Scientist: The target is an RNA polymerase sigma-70 region 2 domain-containing protein from Sphingomonadaceae, possibly just one domain of it: MPAQSAQSALPPLPHLPQRLEVTARRFAAMPREDAESAIDLQVAVAIREWRVSDATFWQRVKFRSRMIRTATSHRSSTARKE

The starting binder is an antibody Fv, numbered sequentially along each chain: VH: QVQLVESGGGVVQPGGSLRLSCAASGFIFSDYNMHWVRQVPGKGLEWVAIILLFLDYKYYADSVQGRFTISRDNSKKTLFLRMNSLRAEDTAVYYCAKMDLDLDALDYWGQGTLVTVSS VL: DIQMTQSPSTLSASVGDRVTITCRASQGISDYLAWYQQKPGKAPKLLIYKASNLLSGVPSRFSGSGSGTEFTLTITSLQPEDFATYYCQQFYRGFTFGQGTKVEIK

Computed backbone of the complex, before any changes:
């Protein structure tokens, strides 16, 4: 099953990016500056320790959380068109 | 499909330099960590270097640190390895490989290019 | 640096045999381990990721187990196409390969 973003999950893989999506949604619910500072610290620690899989995971969390915020903002704008 | 094709191998004298290229297709190149791995003919695999998908962070094996430089051009979907101060022990087949983000493994490899360091 | 030690270095076996290859890490690596198969003149091919997960398209006679420091690759009912060299690689801290295990025809 191919891995998909949580919003487009469909065809099949032995794993889903569920851990990524859950984590990204948690950080998207925080103020952006606080969330991204915490994520950047995790990336920096992982880089220093040669834990490349962890560094990549956290960087993907950062980018996915930004996408989630943008989608939430568009939903709010659409709701105001009355 | 995913395809990786190395080039730039050849014969070079000790102390010389060489640049390897790896042309990538079939995936969004900029989204993946990329590796170089080498193998002395008849011997085992040795990890050489990685370049990360973000901020061009780079890591090297101790045996090549300070002599080799990994780089990438995302617009050309090409990975590079610049090898300076080459030694006889650098003689090997050099593979580029794609690291899968979800598997934590090297899921696709090129066919390799041979580098021979001899007089 | 995390060292990966495979055993045995060479293994002689017959078609139909069950073979087990061991990989030991010099420190705990959780399940951040992959197994590769390599045939002469060819690039390595991924078989197992995260210690025990079979990559899609790999025959079910291959299986992986272990976590921490001790890992095994098992081939049940060895087939002619399985004569190859097998490598483990850790991804926990760095990217160290084991030295390889050559599976030869008896």
């Amino acid at each position: 099953m191919p891995a998909q973003s949580a919003q487009s999950a469909l065809p099949p893989l032995p794993h889903l990016p569920q851990r990524l999506e859950v984590t990204a949604r948690r950080f998207a619910a925080m103020p952006r500056e606080d969330a991204e500072s915490a994520i950047d610290l995790q990336v920096a620690v992982a880089i220093r320790e040669w834990r490349v899989s962890d560094a990549t995971f956290w960087q993907r969390v950062k980018f996915r959380s930004r996408m989630i915020r943008t989608a939430t903002s568009h939903r709010s704008s659409t709701a105001r068109k009355e | 499909q995913v395809q990786l094709v190395e080039s730039g191998g050849g014969v070079v004298q000790p102390g010389g330099s060489l640049r390897l290229s790896c042309a990538a297709s079939g995936f969004i190149f900029s989204d993946y960590n990329m590796h170089w791995v080498r193998q002395v003919p008849g011997k085992g695999l040795e990890w050489v270097a990685i370049i990360l998908l973000f901020l061009d962070y780079k890591y090297y094996a101790d045996s090549v640190q300070g002599r080799f430089t990994i780089s990438r051009d995302n617009s050309k979907k090409t990975l590079f390895l610049r090898m300076n101060s080459l030694r006889a022990e650098d003689t090997a087949v050099y593979y580029c490989a794609k690291m899968d983000l979800d598997l934590d493994a090297l899921d696709y490899w090129g066919q390799g290019t041979l580098v021979t360091v001899s007089s | 640096d995390i060292q990966m030690t495979q055993s045995p270095s060479t293994l002689s076996a017959s078609v139909g045999d069950r073979v087990t290859i061991t990989c030991r890490a010099s420190q705990g690596i959780s399940d951040y381990l992959a197994w590769y198969q390599q045939k002469p003149g060819k690039a390595p091919k991924l078989l197992i990721y995260k210690a025990s997960n079979l990559l899609s398209g790999v025959p079910s006679r291959f299986s992986g187990s272990g976590s921490g420091t001790e890992f095994t690759l098992t081939i049940t009912s060895l087939q002619p196409e399985d004569f190859a060299t097998y490598y483990c690689q850790q991804f926990y801290r760095g990217f160290t390969f084991g030295q390889g295990t050559k599976v030869e025809i008896k």

Where does it sit?

Colleague: On target helices and the loop bearing W50 and R51. Target W50 and V52 meet a hydrophobic cluster that includes VH Y59 and VL F95, while VH D102 forms a salt bridge with target R60. All structures and binding effects here are computational predictions, not measurements. Each trial is compared with the template, the best design so far.

Scientist: The first trial is VL S52D, in CDR-L2, where the serine has no steady target contact. Would you keep it or drop it?

Colleague: Either way; predicted binding doesn't shift, so the template stays. The aspartate also finds no partner, probably being too far away.

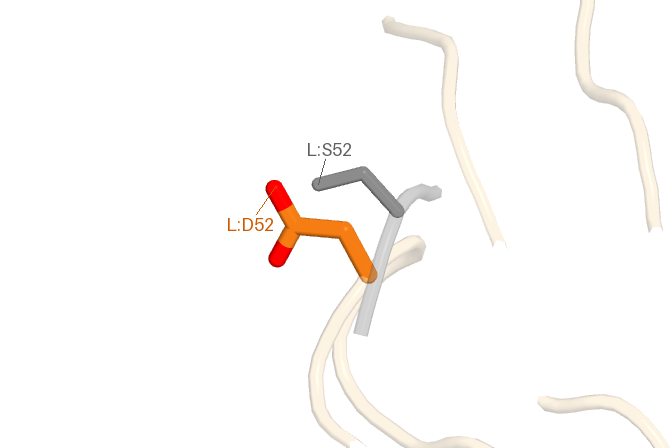
VL S52D, with no target residue near enough to draw; close-ups show old side chains in gray, new ones in orange and target residues in blue. Throughout, dashed lines are the polar contacts of just the one model drawn; the discussion ignores those that don't recur across predictions.

Scientist: VL G94, in CDR-L3, makes a backbone-to-backbone hydrogen bond with target W50. Does G94A bring stronger binding?

Colleague: No, predicted binding matches the template, which stays. Alanine packs against W50, but the hydrogen bond drops out, perhaps an even trade.

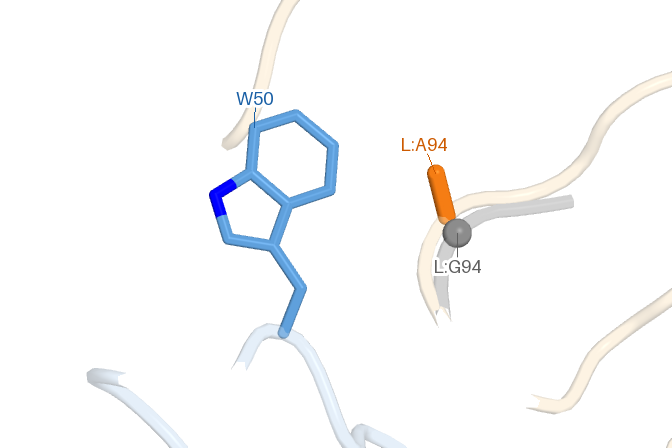
VL G94A beside target W50.

Scientist: VH Y59, in CDR-H2, hydrogen-bonds to the backbone of target I47 and rests against I47, W50 and V52. True or false: Y59V would cost binding.

Colleague: True, binding is predicted to weaken, so we keep tyrosine. The variant has no reliable placement on the target. Valine is probably too short to span that hydrophobic patch as a ring does.

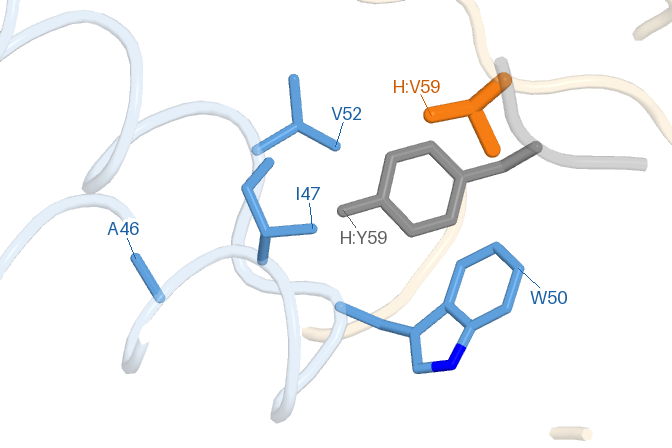
VH Y59V with target A46, I47, W50 and V52.

Scientist: VH L53, also in CDR-H2, only grazes target T56. Keep L53Y or drop it?

Colleague: Keep it; predicted binding improves, and this becomes the template. Tyrosine brushes target T56, Q59 and R60. VH L101 gains a backbone hydrogen bond to R60, while VL Y92 loses its contacts with target R51. The larger ring may help settle the binder against the helix, though its own contacts are light.

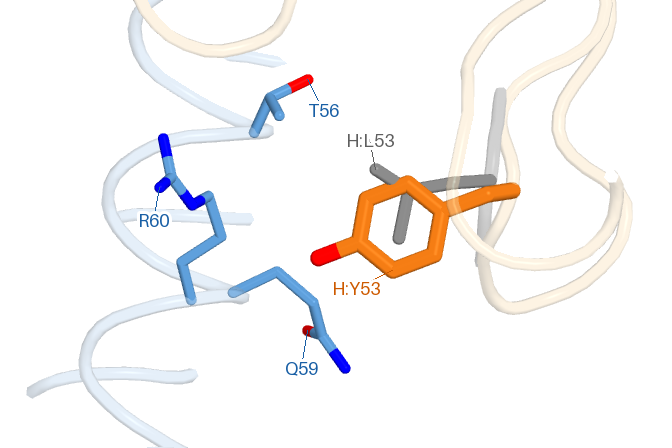
VH L53Y with target T56, Q59 and R60.

Scientist: VL R93, in CDR-L3, now hydrogen-bonds to the backbone of target E49 and lies against W50. Does R93K strengthen binding?

Colleague: No, computed binding is about level, and arginine stays. Lysine keeps the W50 packing without the hydrogen bond, suggesting that bond is dispensable.

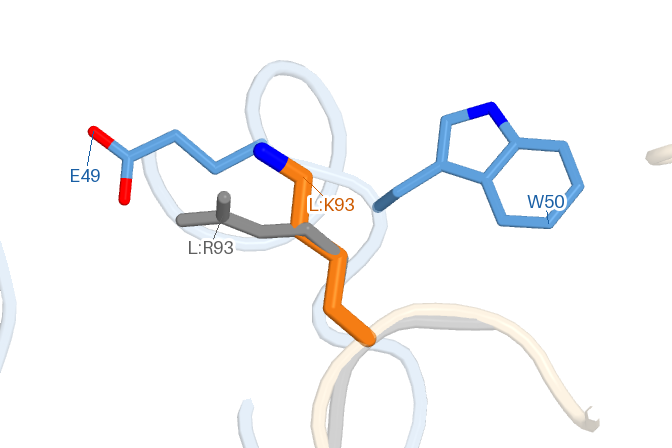
VL R93K with target E49 and W50, the old binder laid onto the new pose.

Scientist: VL Y32, in CDR-L1, hydrogen-bonds to target D54, and VL F95, in CDR-L3, packs against target V52. True or false: Y32S with F95G would cost binding.

Colleague: True, the predicted loss is large, and both are discarded. No dependable pose emerges. Removing the F95 ring could hollow out the cluster around V52, but this trial can't separate the mutations.

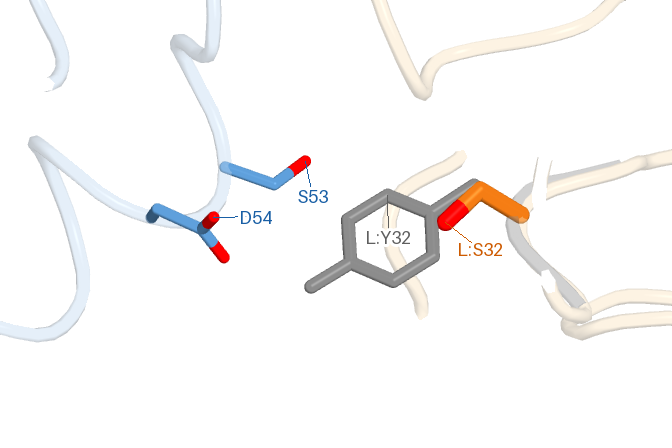
VL Y32S with target S53 and D54, the variant laid onto the earlier design's pose.

Scientist: Next, VL Y32V replaces that same partner of target D54, along with VL F91L, in CDR-L3, where the phenylalanine skims target S53. Keep or drop?

Colleague: Either way; modelled binding hardly moves, so neither is carried forward. Both new residues only skim S53. The D54 bond goes, as does VH L101's bond to target R60, while VH I50 packs against target V52 and VL R93 forms a salt bridge with target E49. Those gains may offset the losses.

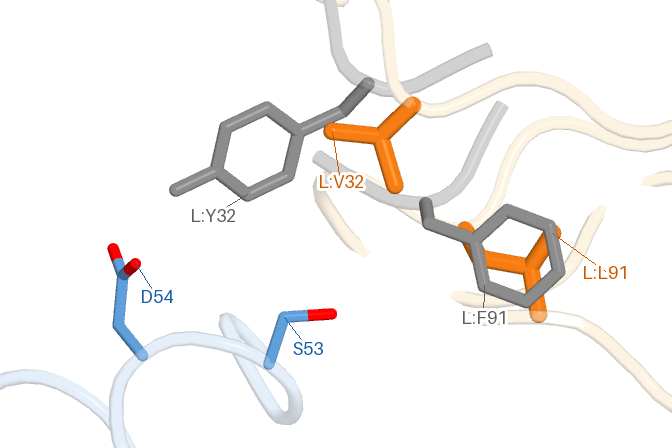
VL Y32V and F91L with target S53 and D54.

Scientist: VH Y57, in CDR-H2, leans on target I47. Does Y57K bring stronger binding?

Colleague: Yes, stronger binding is predicted, and K57 joins the template. Lysine also leans on I47, as its hydrocarbon stem allows. No new charge pair appears at this position, so the contacts don't explain the gain.

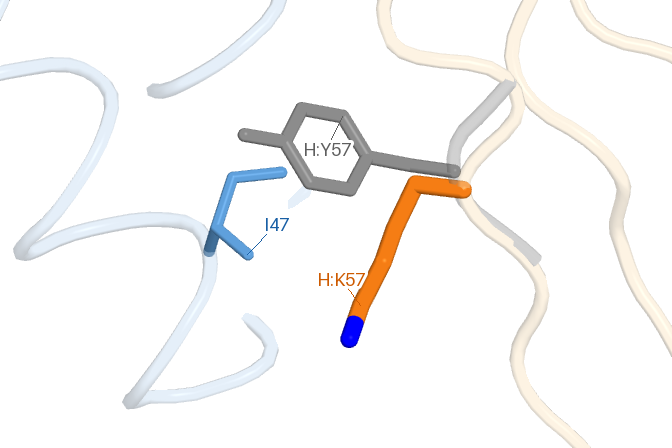
VH Y57K beside target I47.

Scientist: VH L55, in CDR-H2, lightly touches target V43 and I47. VL R93 now has a backbone hydrogen bond and a salt bridge with target E49, packs against W50 and sits near the like-charged R51. True or false: VH L55G with VL R93S would cost binding.

Colleague: True, predicted binding falls sharply, and the template stands. Glycine makes no steady contact, and serine retains only the bond to E49's backbone. Lost packing, the missing salt bridge or a floppier CDR-H2 could each contribute; neither mutation can be singled out.

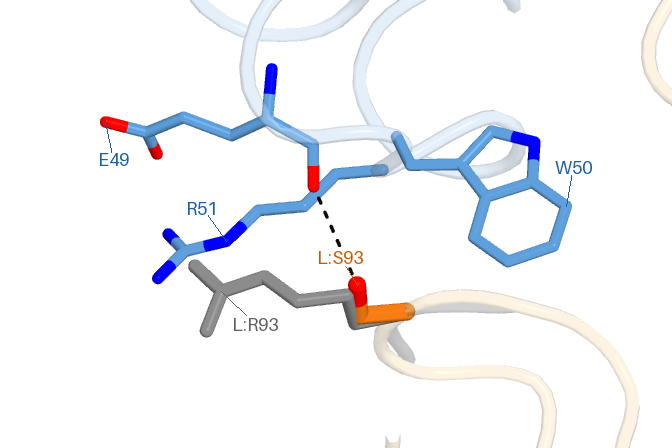
VL R93S with target E49, W50 and R51.

Scientist: VL G94A comes up again on this template, where the glycine still shares a backbone hydrogen bond with target W50. Keep or drop?

Colleague: Either way; expected binding is about the same, and glycine stays. This time alanine both holds the bond and packs against W50. A methyl group apparently fits but adds little.

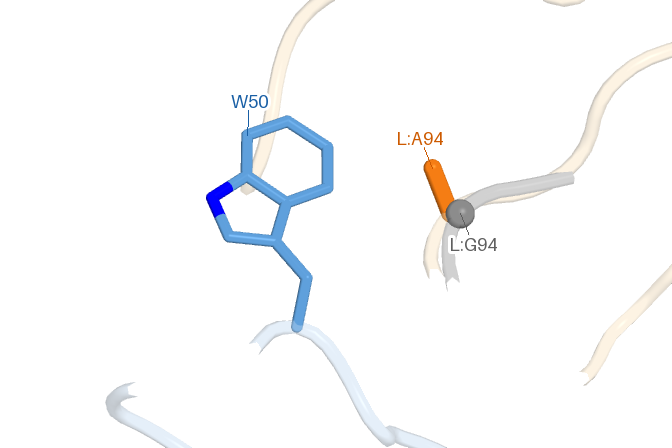
VL G94A next to target W50.

Scientist: VH F54, in CDR-H2, covers target A55, T56 and Q59. VH L101, in CDR-H3, packs against target T56 and R60, with a backbone hydrogen bond to R60. Do F54P and L101W together strengthen binding?

Colleague: No, binding is predicted to be far weaker, so both go. Proline touches target Q59 and F63, and tryptophan spreads over P17, L20, T56, F57 and R60. VH D31 and Y53 also gain contacts with R60, and Y53 with F63. But VH D102 loses its R60 salt bridge and VH Y59 leaves target V52. Either mutation may displace the binder, and the new contacts seem not to compensate.

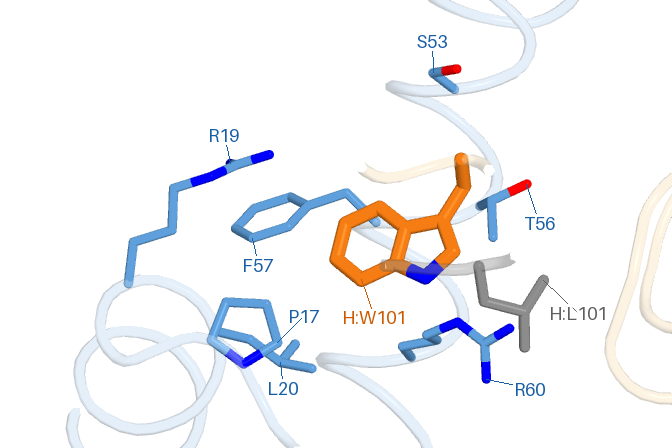
VH L101W with target P17, R19, L20, S53, T56, F57 and R60.

Scientist: Back to VH Y59, which bonds to target I47's backbone and rests on W50 and V52. True or false: Y59F would cost binding.

Colleague: False; predicted binding is retained, though the template keeps tyrosine. Phenylalanine packs against I47, W50 and V52 without the hydrogen bond. Taken with Y59V, that suggests the ring matters more than the hydroxyl.

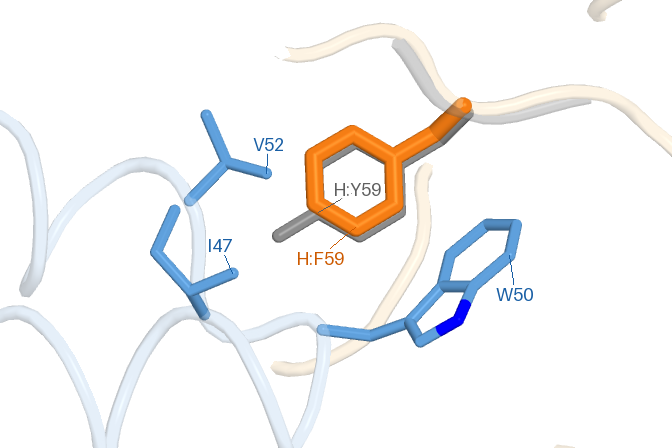
VH Y59F with target I47, W50 and V52.

Scientist: VL Y32 now lies against target S53 and D54 and hydrogen-bonds to D54. Keep Y32N or drop it?

Colleague: Either way; computed binding doesn't shift, so tyrosine remains. Asparagine has no steady contact, so this position seems to contribute little. That makes F95G the likelier cause of the earlier loss with Y32S, although serine isn't tested alone.

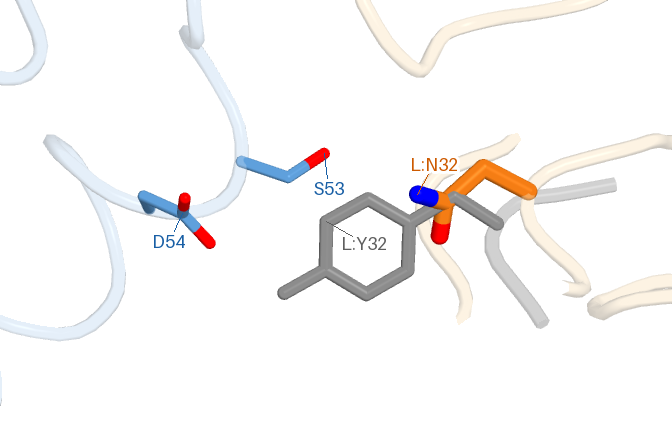
VL Y32N with target S53 and D54.

Scientist: In CDR-H3, VH M99 now just grazes target S53, and VH D104 hydrogen-bonds to it. Do M99N and D104V together bring stronger binding?

Colleague: Yes, predicted binding strengthens, and both enter the template. Asparagine has no steady contact, valine only brushes S53, and VH L101 loses its backbone bond to target R60. The contacts don't account for the gain. Removing a charge that is costly to bury might help, or the loop may sit better, but neither mutation earns the credit alone.

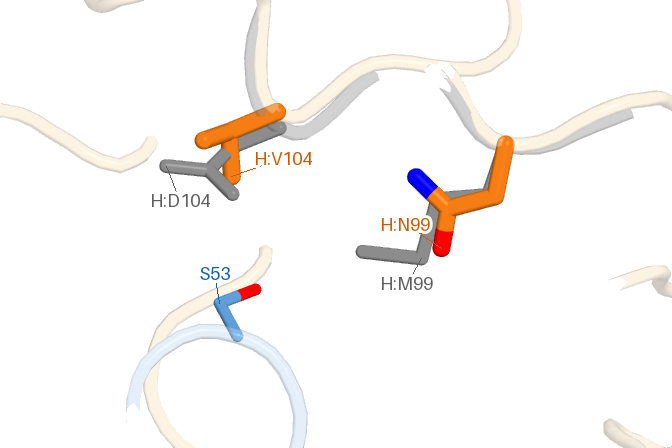
VH D104V and M99N beside target S53.

Scientist: VL F95 still packs against target V52. True or false: F95L would cost binding.

Colleague: True, modelled binding declines, so phenylalanine stays. Leucine leaves V52 and only grazes target W50. VH D31 and Y53 gain contacts with target R60, but the VH D102 salt bridge to R60 and VL F91's backbone bond to target S53 disappear. The ring probably fills a space that leucine cannot, helping hold the binder in position.

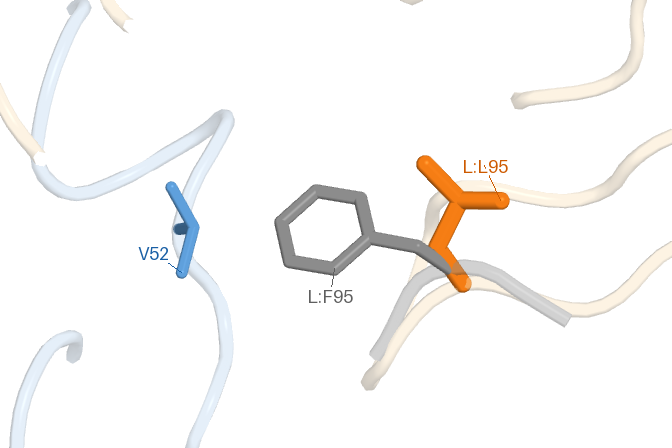
VL F95L beside target V52.

Scientist: VL I29, in CDR-L1, has no steady target contact. VL R93 retains its hydrogen bond and salt bridge with target E49, lying against W50 and near R51. Keep I29V with R93K, or drop them?

Colleague: Either way; predicted binding holds level, and the template is unchanged. Valine stays off the target, and lysine keeps only the W50 packing. The E49 interactions again look optional, perhaps partly offset by repulsion from R51.

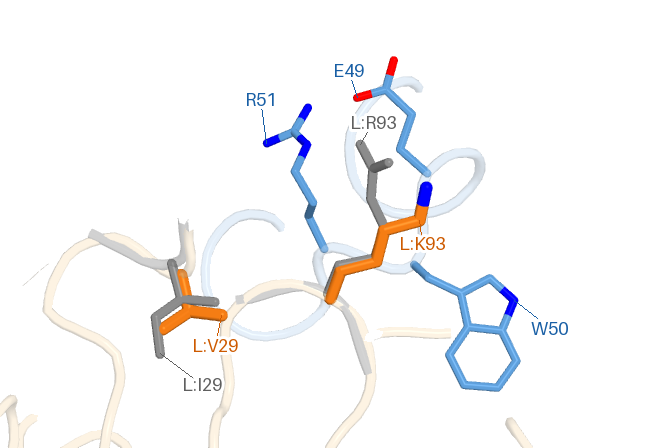
VL R93K and I29V with target E49, W50 and R51.

Scientist: VL N53, in CDR-L2, makes no lasting contact with the target. Does N53D strengthen binding?

Colleague: No, expected binding matches the template, so asparagine stays. Aspartate makes no contact either; as with VL S52D, the charge seems out of reach.

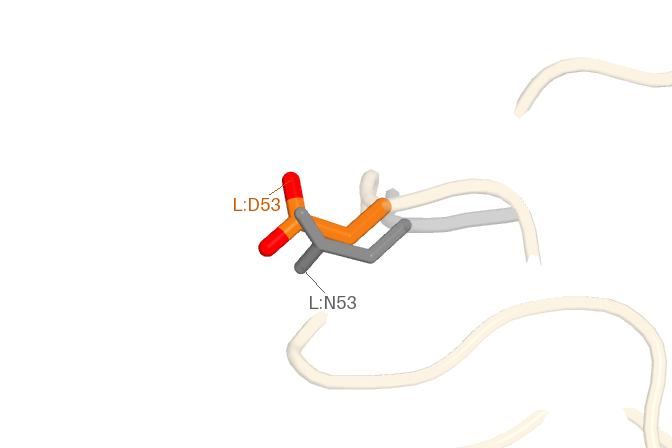
VL N53D, with no target residue close enough to draw.

Scientist: Which design comes out best overall?

Colleague: The one carrying VH L53Y, Y57K, M99N and D104V, with VL unchanged. It has a confidently modelled interface and is predicted to bind far better than the start: VH: QVQLVESGGGVVQPGGSLRLSCAASGFIFSDYNMHWVRQVPGKGLEWVAIILYFLDKKYYADSVQGRFTISRDNSKKTLFLRMNSLRAEDTAVYYCAKNDLDLVALDYWGQGTLVTVSS VL: DIQMTQSPSTLSASVGDRVTITCRASQGISDYLAWYQQKPGKAPKLLIYKASNLLSGVPSRFSGSGSGTEFTLTITSLQPEDFATYYCQQFYRGFTFGQGTKVEIK

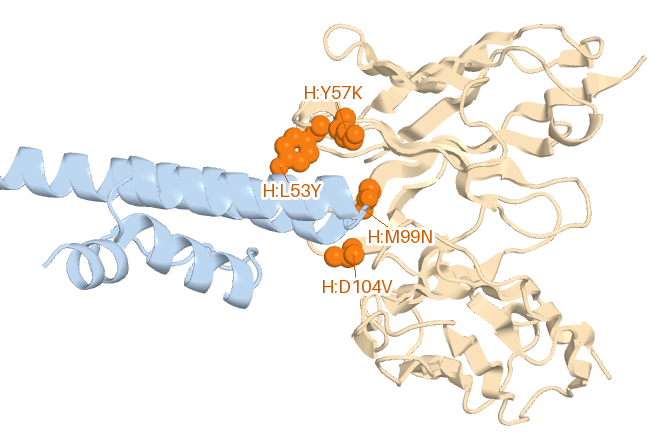
The whole final complex, with the target pale blue, the binder pale orange and side chains that differ from the start as orange spheres.

Scientist: So what does this target want from a binder?

Colleague: The predictions favor aromatic rings around target I47, W50 and V52: tyrosine or phenylalanine at VH 59 and phenylalanine at VL 95. VH W47 and L52 complete that cluster, and glycine or alanine at VL 94 fits beside W50.

Along the helix, the best design sets VH F54 and L101 against target T56, with a hydrogen bond from VH N33, and pairs VH D102 with target R60. That salt bridge disappears in two weaker variants, though it is never tested directly. Tyrosine at VH 53, lysine at VH 57 and the VH N99 and V104 pair are favored, for less certain reasons.

VL 93 accepts arginine or lysine, both long enough to lie against target W50. VL 32 tolerates smaller residues, and added negative charge in CDR-L2 brings no predicted gain. The predictions argue against pairing VH L55G with VL R93S, or VH F54P with L101W, and against replacing the ring at VH 59 or VL 95 with a smaller, nonaromatic side chain.